# Side-chain swaps in a minibinder against MraZ

Target, the division/cell wall cluster transcriptional repressor MraZ from an unclassified Akkermansia (possibly a single domain): MLLLSGRRLELPTVKAYTREKFQQLIDKIEATPGYTEAQIDLFIGRLYANCVEAIINAQGKLLIPKQMCEHAQLSSSVRLAARRGYFELWEPSLYEEVSRRENANISDINQSYGIL

Starting minibinder, 93 residues: SFSEDLVKFLLLLYNKPGGRVLVTDEDGNEMVVTAEVLPDGTLVTRYRFKGEIDQAFVKAADEEARKIFPDYEVTVSESGNVLELRLRRKPAQ

Co-folded model of the target and the binder:
């Protein structure tokens, strides 16, 4: 597992990728039109610089680095959200807030389709 | 249903004693994961499903736990809506 200190809608989270899913993300970024090769290389370099490979402790369990726990404000209770191609680890009240922001942000699309 | 990647991640993710992991999959299915360490060092992980236990999850957890933890005795049991996974380190050989 690769861990990334990231954000969603301005809120801090830890993103978790399998190596396969992270490589798929890299491939998608490399195929993005409208940017130079140098711009793409810079962005991919920053992604790798913000990733760590998850550490397996002596008990055979995956540990989240302390710096990432501090970034995402993780403690005893964690909300795990499945996303398209990766997972997010949330402090539970931040998860509720990001969900509220996500719902607010669909209003323009929903005006077009009238589904929700 | 819970994906194979999610099952593998959950098996590896250590939950501190007294803590819990609240899980939502892509379809909105929910469960709560807790863990404890028994006095003999056995790790007990409990997966409390909001609804009925997902049998695909049970099968995947059993199969993957035996691959990931070859030095452990793996016991899988169900009670109500709770799947219990016990990992006990095998005796020295």

The site comprised the target's Asn57–Ile64 loop, the strand around Val78–Arg83, and a nonpolar surface including Leu80, Phe87 and Leu89. The starting binder laid its first helix across that surface and paired its first strand with the target's strand.

All structures and outcomes here are computational predictions, and none was measured in an assay. Each candidate was made from, and compared with, the best design so far, called the template. Swaps always refer to binder residues.

## Thr24→Ile

Thr24→Ile was predicted to be severely harmful. In the binder's first strand, Thr24 had hydrogen-bonded to target Arg79 and paired its backbone with Leu80 and Ala82. With isoleucine, no reliable binding mode emerged. Isoleucine keeps threonine's branched shape but lacks its hydroxyl, which may matter beside an arginine.

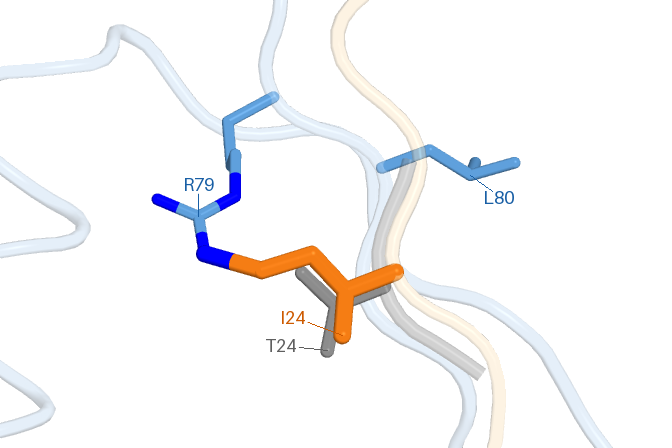
Thr24→Ile near target Arg79 and Leu80, with the old side chain gray, the new one orange and target residues blue. Here and below, any dashes link polar atoms that lie close in one sampled model; the text goes by what most predictions agree on, which may be fewer bonds.

## Gly19→Met and Leu43→Glu

Together, Gly19→Met and Leu43→Glu were predicted to be highly beneficial, and this candidate became the template. Gly19, in the loop before the first strand, had only grazed target Ser76, whereas methionine lay against Ser76 and Val78. In the third strand, Leu43 had brushed Lys61, whereas glutamate hydrogen-bonded to Gln59. Added nonpolar surface and a polar partner for a polar loop were both plausible gains, but their shares could not be separated.

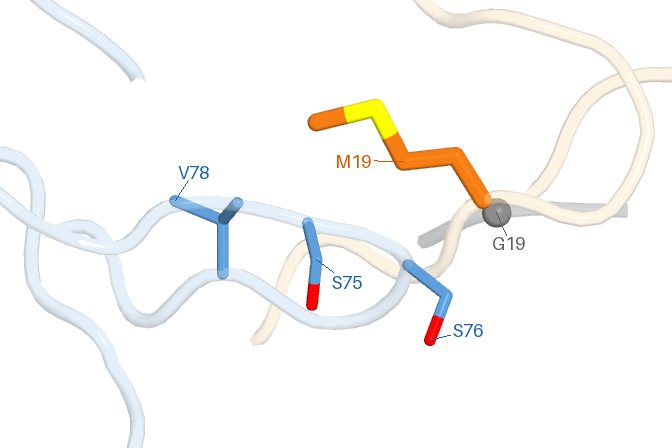
Gly19→Met beside target Ser75, Ser76 and Val78.

## Asp5→Thr

The swap Asp5→Thr was predicted to be deleterious. Both side chains rested against target Phe87 from the first helix, but binder Leu11 lost its backbone hydrogen bond to Lys61. Threonine's branched side chain fits helices poorly and may have shifted this one.

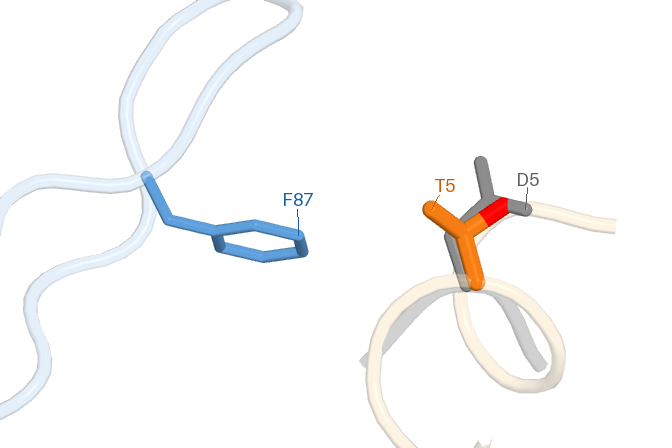
Asp5→Thr next to target Phe87.

## Ile68→Leu

Ile68→Leu was predicted to be neutral and was not retained. Ile68, in the second helix, had scarcely reached target Gly60, and leucine made no lasting contact. Exchanging similar side chains at the rim apparently mattered little.

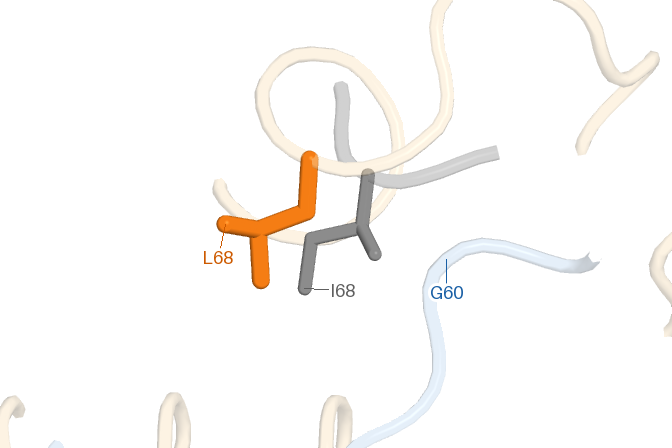
Ile68→Leu near target Gly60.

## Phe69→Gln

A strongly harmful effect was predicted for Phe69→Gln. The ring of this loop residue had leaned on target Lys61. Glutamine instead hydrogen-bonded to the Gln59 backbone, while binder Glu43 lost its bond to Gln59. The new polar contact seemed a poor substitute for an aromatic face against lysine's hydrocarbon stem.

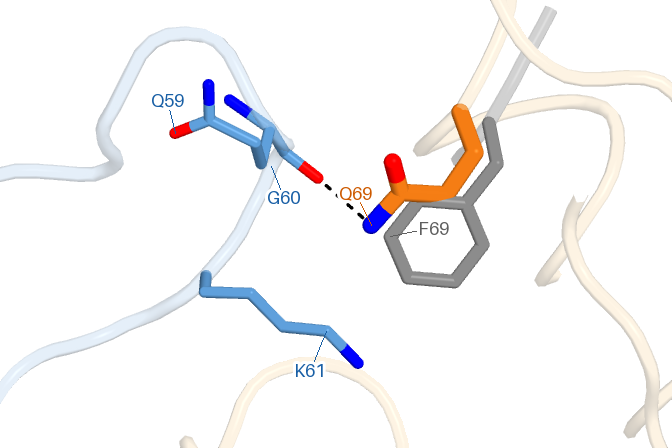
Phe69→Gln beside target Gln59, Gly60 and Lys61.

## Met19→Leu

Met19→Leu was predicted to be harmful. Leucine still touched target Ser76 but no longer reached Val78, perhaps because it is shorter and less flexible. Binder Phe69 gained contact with Gly60, but the far end of the first strand loosened: Thr24 lost its backbone bonds to Leu80 and Ala82, and Glu26 left Ala82.

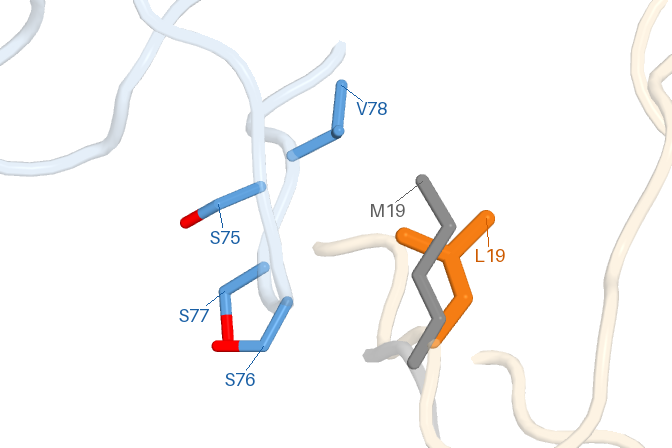
Met19→Leu alongside target Ser75, Ser76, Ser77 and Val78.

## Leu12→Glu and Leu13→Gln

The pair Leu12→Glu and Leu13→Gln was predicted to be highly deleterious. At the end of the first helix, Leu12 had shared a backbone hydrogen bond with target Leu62, and Leu13 had nestled against Ile64. The candidate could not be placed on the target with confidence. Polar groups probably suited these nonpolar surroundings badly, though neither swap was tested alone.

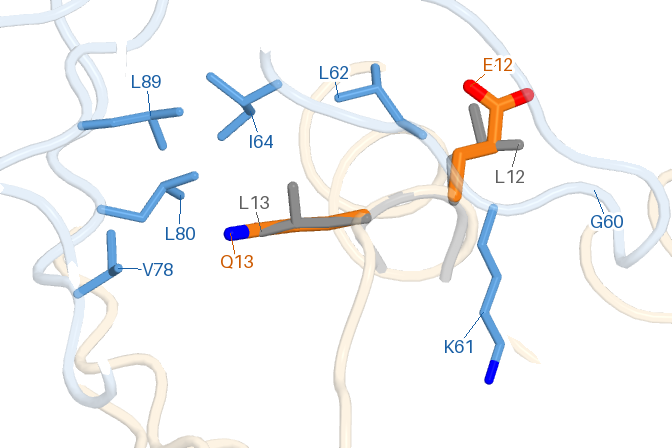
Leu12→Glu and Leu13→Gln with target residues including Leu62, Ile64, Val78 and Leu80.

## Phe9→Glu

Phe9→Glu was predicted to be very harmful. From the first helix, Phe9 had sat among target Met1, Ala16, Leu80, Phe87 and Leu89. Glutamate left the complex without a dependable structure, consistent with the cost of removing a large ring and burying a charge in a hydrophobic pocket.

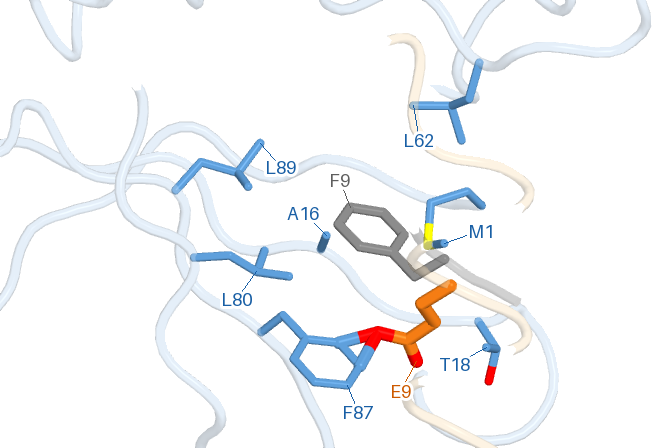
Phe9→Glu among target residues including Met1, Ala16, Leu80, Phe87 and Leu89.

## Phe69→Asn

For Phe69→Asn, the predicted effect was deleterious. The ring's contact with target Lys61 disappeared, and asparagine found no steady partner. Binder Thr24 also lost its backbone pairing, and Glu26 its contact with Ala82. As with glutamine, a polar amide appeared unable to replace the aromatic surface.

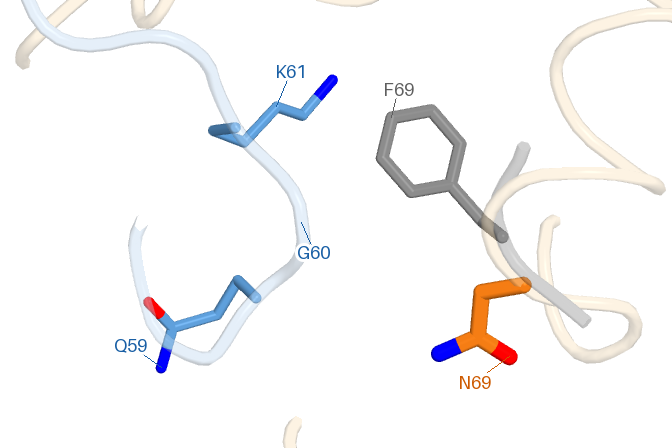
Phe69→Asn near target Gln59, Gly60 and Lys61.

## Glu43→Ala

Glu43→Ala was predicted to be strongly deleterious. Alanine only skimmed target Gln59, to which glutamate had hydrogen-bonded. New bonds from binder Thr45 to Lys61, and from Tyr72 to the Ala58 and Gly60 backbone, came at the expense of the Thr24 backbone pairing and the Glu26 contact with Ala82. Glutamate may have helped seat the binder so that both target loop and strand were engaged.

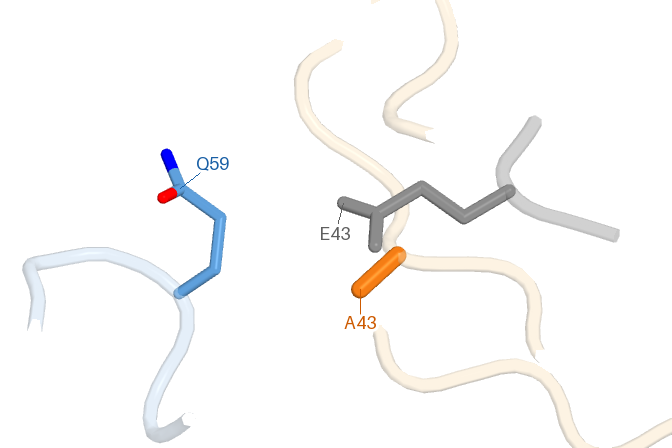
Glu43→Ala facing target Gln59.

## Arg20→Ala

Arg20→Ala was predicted to be harmless but brought no gain, so the template stood. This first-strand residue bonded to target Ser76 and Val78 through its backbone, and alanine did the same. The arginine side chain thus seemed dispensable.

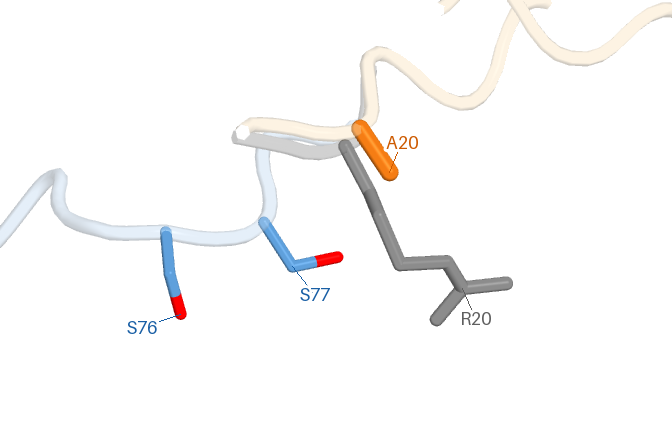
Arg20→Ala beside target Ser76 and Ser77.

## Arg20→Glu

Arg20→Glu was predicted to be helpful and was carried forward. The backbone bonds to target Ser76 and Val78 persisted, and binder Phe69 gained contact with Gly60. Since alanine had made no difference, adding a negative charge may have mattered more than removing a positive one, although no new side-chain contact at position 20 supported this.

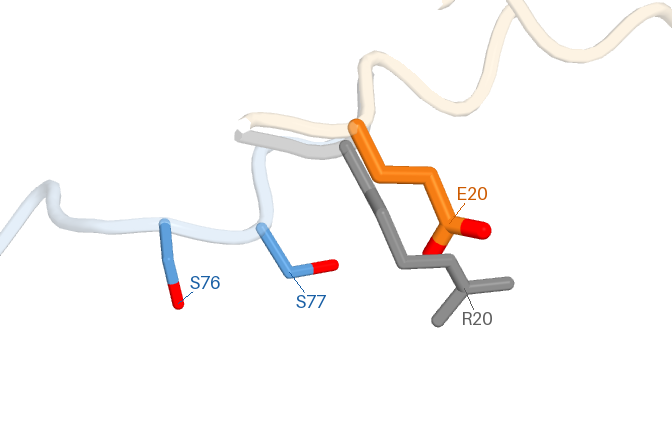
Arg20→Glu beside target Ser76 and Ser77.

## Thr24→Ile on the Glu20 template

Here Thr24→Ile was predicted to be harmful, though less so than before. Isoleucine pressed against target Arg79 but lacked both the hydrogen bond to it and the backbone pairing with Leu80 and Ala82. Binder Val21 parted from Leu80, and Glu26 from Ala82 and Arg83, while Leu10 reached Leu80 and Tyr72 reached Gln59. The hydroxyl again seemed to help secure the strand.

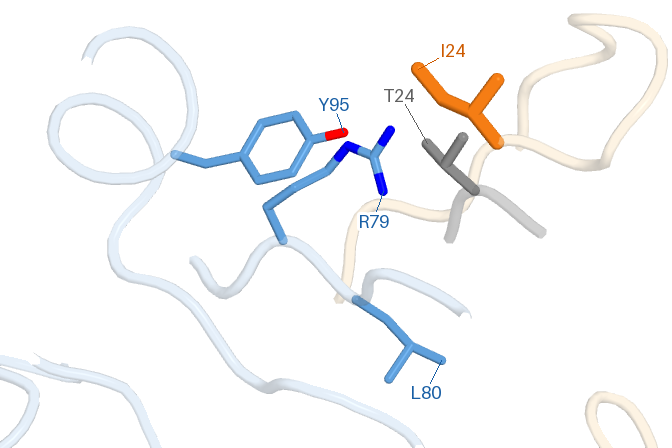
Thr24→Ile with target Arg79, Leu80 and Tyr95.

## Glu43→Ser and Tyr72→Leu

Combining Glu43→Ser with Tyr72→Leu was predicted to be highly harmful. In this template, Glu43 only brushed target Gln59 and Lys61, and Tyr72, in the fourth strand, only brushed Gln59. Their replacements did likewise, so local contacts did not explain the outcome. Elsewhere, binder Leu10 met Leu80, but Met19 left Ser76, and Val21 and the Thr24 backbone lost hold of Leu80. Neither swap could be blamed individually.

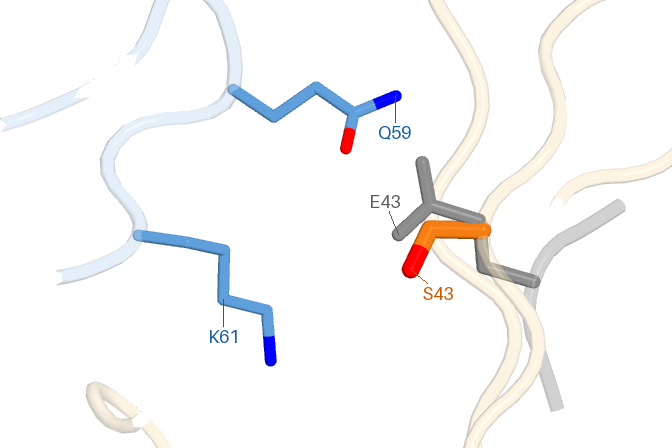
Glu43→Ser near target Gln59 and Lys61.

## Phe9→Tyr and Leu13→Trp

A large deleterious effect was predicted for Phe9→Tyr with Leu13→Trp. Phe9 had filled the pocket around target Leu80 and Phe87, and Leu13 had adjoined Ile64, but the candidate yielded no credible complex. An added hydroxyl, a bulky indole or both may have overcrowded this nonpolar region.

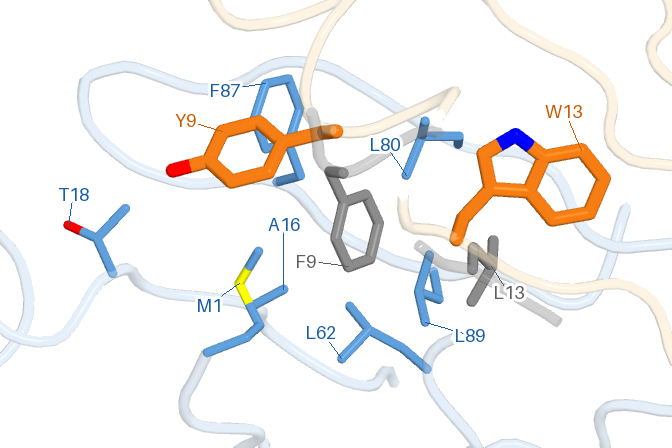
Phe9→Tyr and Leu13→Trp with target residues including Met1, Leu62, Leu80, Phe87 and Leu89.

## Tyr14→Glu and Asp25→Thr

Tyr14→Glu and Asp25→Thr were jointly predicted to be very deleterious. In the loop after the first helix, glutamate kept tyrosine's backbone bond to target Leu62 and its contact with Leu63, but not the contact with Lys61. On the first strand, threonine lost aspartate's faint touch on Ala82. Binder Val21 and Glu26 also disengaged, although Leu10 reached Leu80. Losing the ring against Lys61 was one possible cause, but the swaps were not separated.

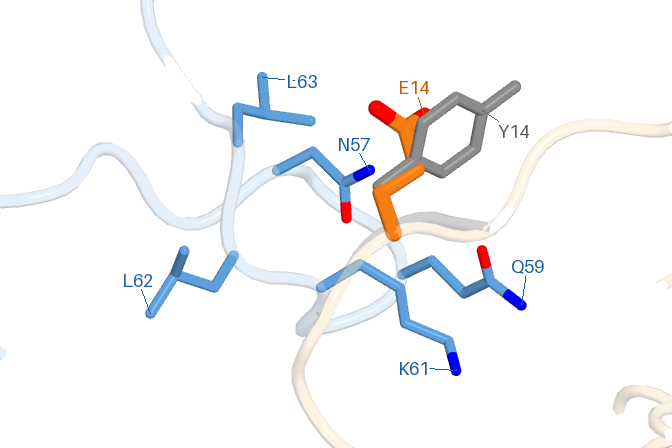
Tyr14→Glu near target Asn57, Gln59, Lys61, Leu62 and Leu63.

## Asn15→Ile

Asn15→Ile was predicted to be beneficial, and the candidate became the template. Neither side chain at this loop position touched the target consistently. Binder Glu43 settled against Gln59, while Phe9 lost contact with Leu89 and Met19 with Ser76. These shifts did not account for the gain, which may have arisen from the loop's own conformation.

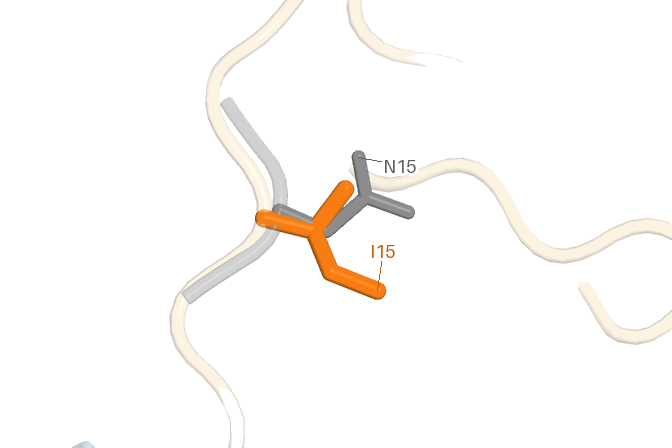
Asn15→Ile, with no target residue close enough to be drawn.

## Leu6→Glu and Phe9→Thr

Leu6→Glu with Phe9→Thr was predicted to be severely deleterious. Both helix residues had covered target Leu80 and Phe87, with Phe9 also reaching Met1 and Ala16. No trustworthy binding arrangement remained. A charge and a small polar group probably could not cover this hydrophobic patch, though their separate effects were unknown.

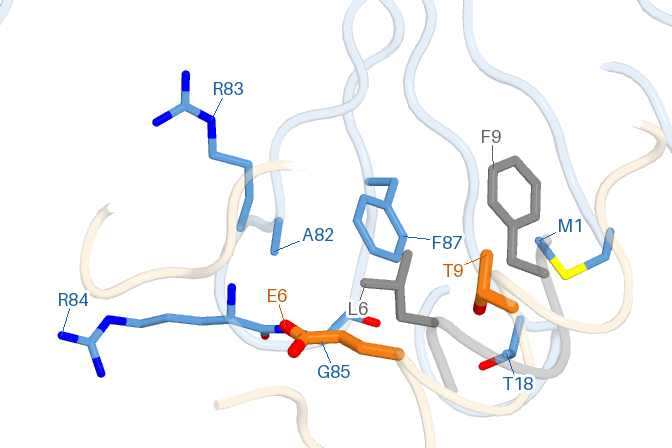
Leu6→Glu and Phe9→Thr with target residues including Met1, Thr18, Ala82 and Phe87.

## Leu22→Tyr and Val23→Thr

The predicted effect of Leu22→Tyr with Val23→Thr was neutral, and the template was kept. In the first strand, tyrosine preserved leucine's backbone bonds to target Val78 and Leu80 and its contact with Arg79. Threonine stayed against Leu80, as valine had, and added a hydrogen bond to its backbone. That gain may have been offset elsewhere, as binder Met19 left Val78, Val21 left Leu80, and Thr24 lost its bond to Arg79.

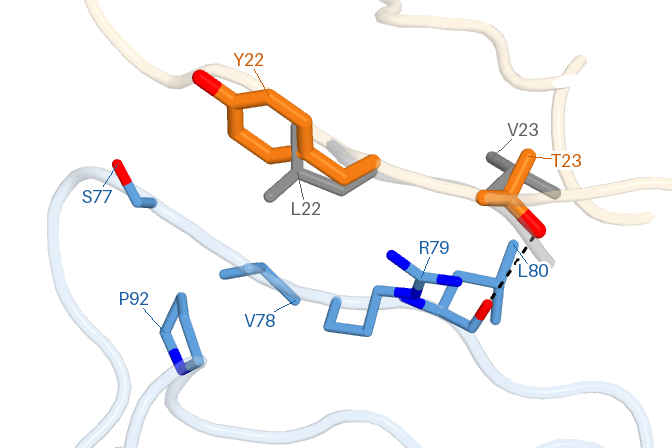
Leu22→Tyr and Val23→Thr along target Ser77 to Leu80, with Pro92.

## The final design and the target's preferences

The best design carried Asn15→Ile, Gly19→Met, Arg20→Glu and Leu43→Glu. It was predicted to be a large improvement on the start, with a confidently modelled interface.

Final minibinder: SFSEDLVKFLLLLYIKPGMEVLVTDEDGNEMVVTAEVLPDGTEVTRYRFKGEIDQAFVKAADEEARKIFPDYEVTVSESGNVLELRLRRKPAQ

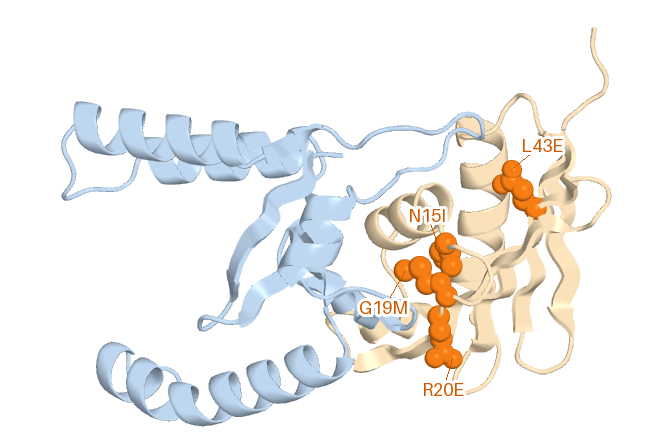
The whole final complex, with the target pale blue, the binder pale orange and the side chains that differ from the start as orange spheres.

On the target's nonpolar surface, the predictions favored hydrophobic binder residues: Leu6, Phe9 and Leu10 over Leu80 and its neighbours, and Leu13 against Ile64. The evidence was most direct for Phe9. Candidates that put polar, charged or bulkier side chains into this region lost any reliable modelled complex.

Along the target's strand, they favored unbroken backbone pairing through binder positions 20, 22 and 24, with flexible Met19 reaching Val78 and the Thr24 hydroxyl available to Arg79. Positions 20, 22 and 23 tolerated some variety, with glutamate preferred at 20. At the target's Gln59–Leu63 loop, they favored aromatic Phe69 against Lys61, Glu43 facing Gln59 and, less certainly, aromatic Tyr14. Away from direct contact, isoleucine was preferred to asparagine at 15.

The predictions argued against threonine at binder position 5, leucine at 19, isoleucine at 24, small side chains at 43 and amides at 69. They also argued against judging a swap by a new hydrogen bond alone, since such gains often came with lost packing or strand pairing elsewhere.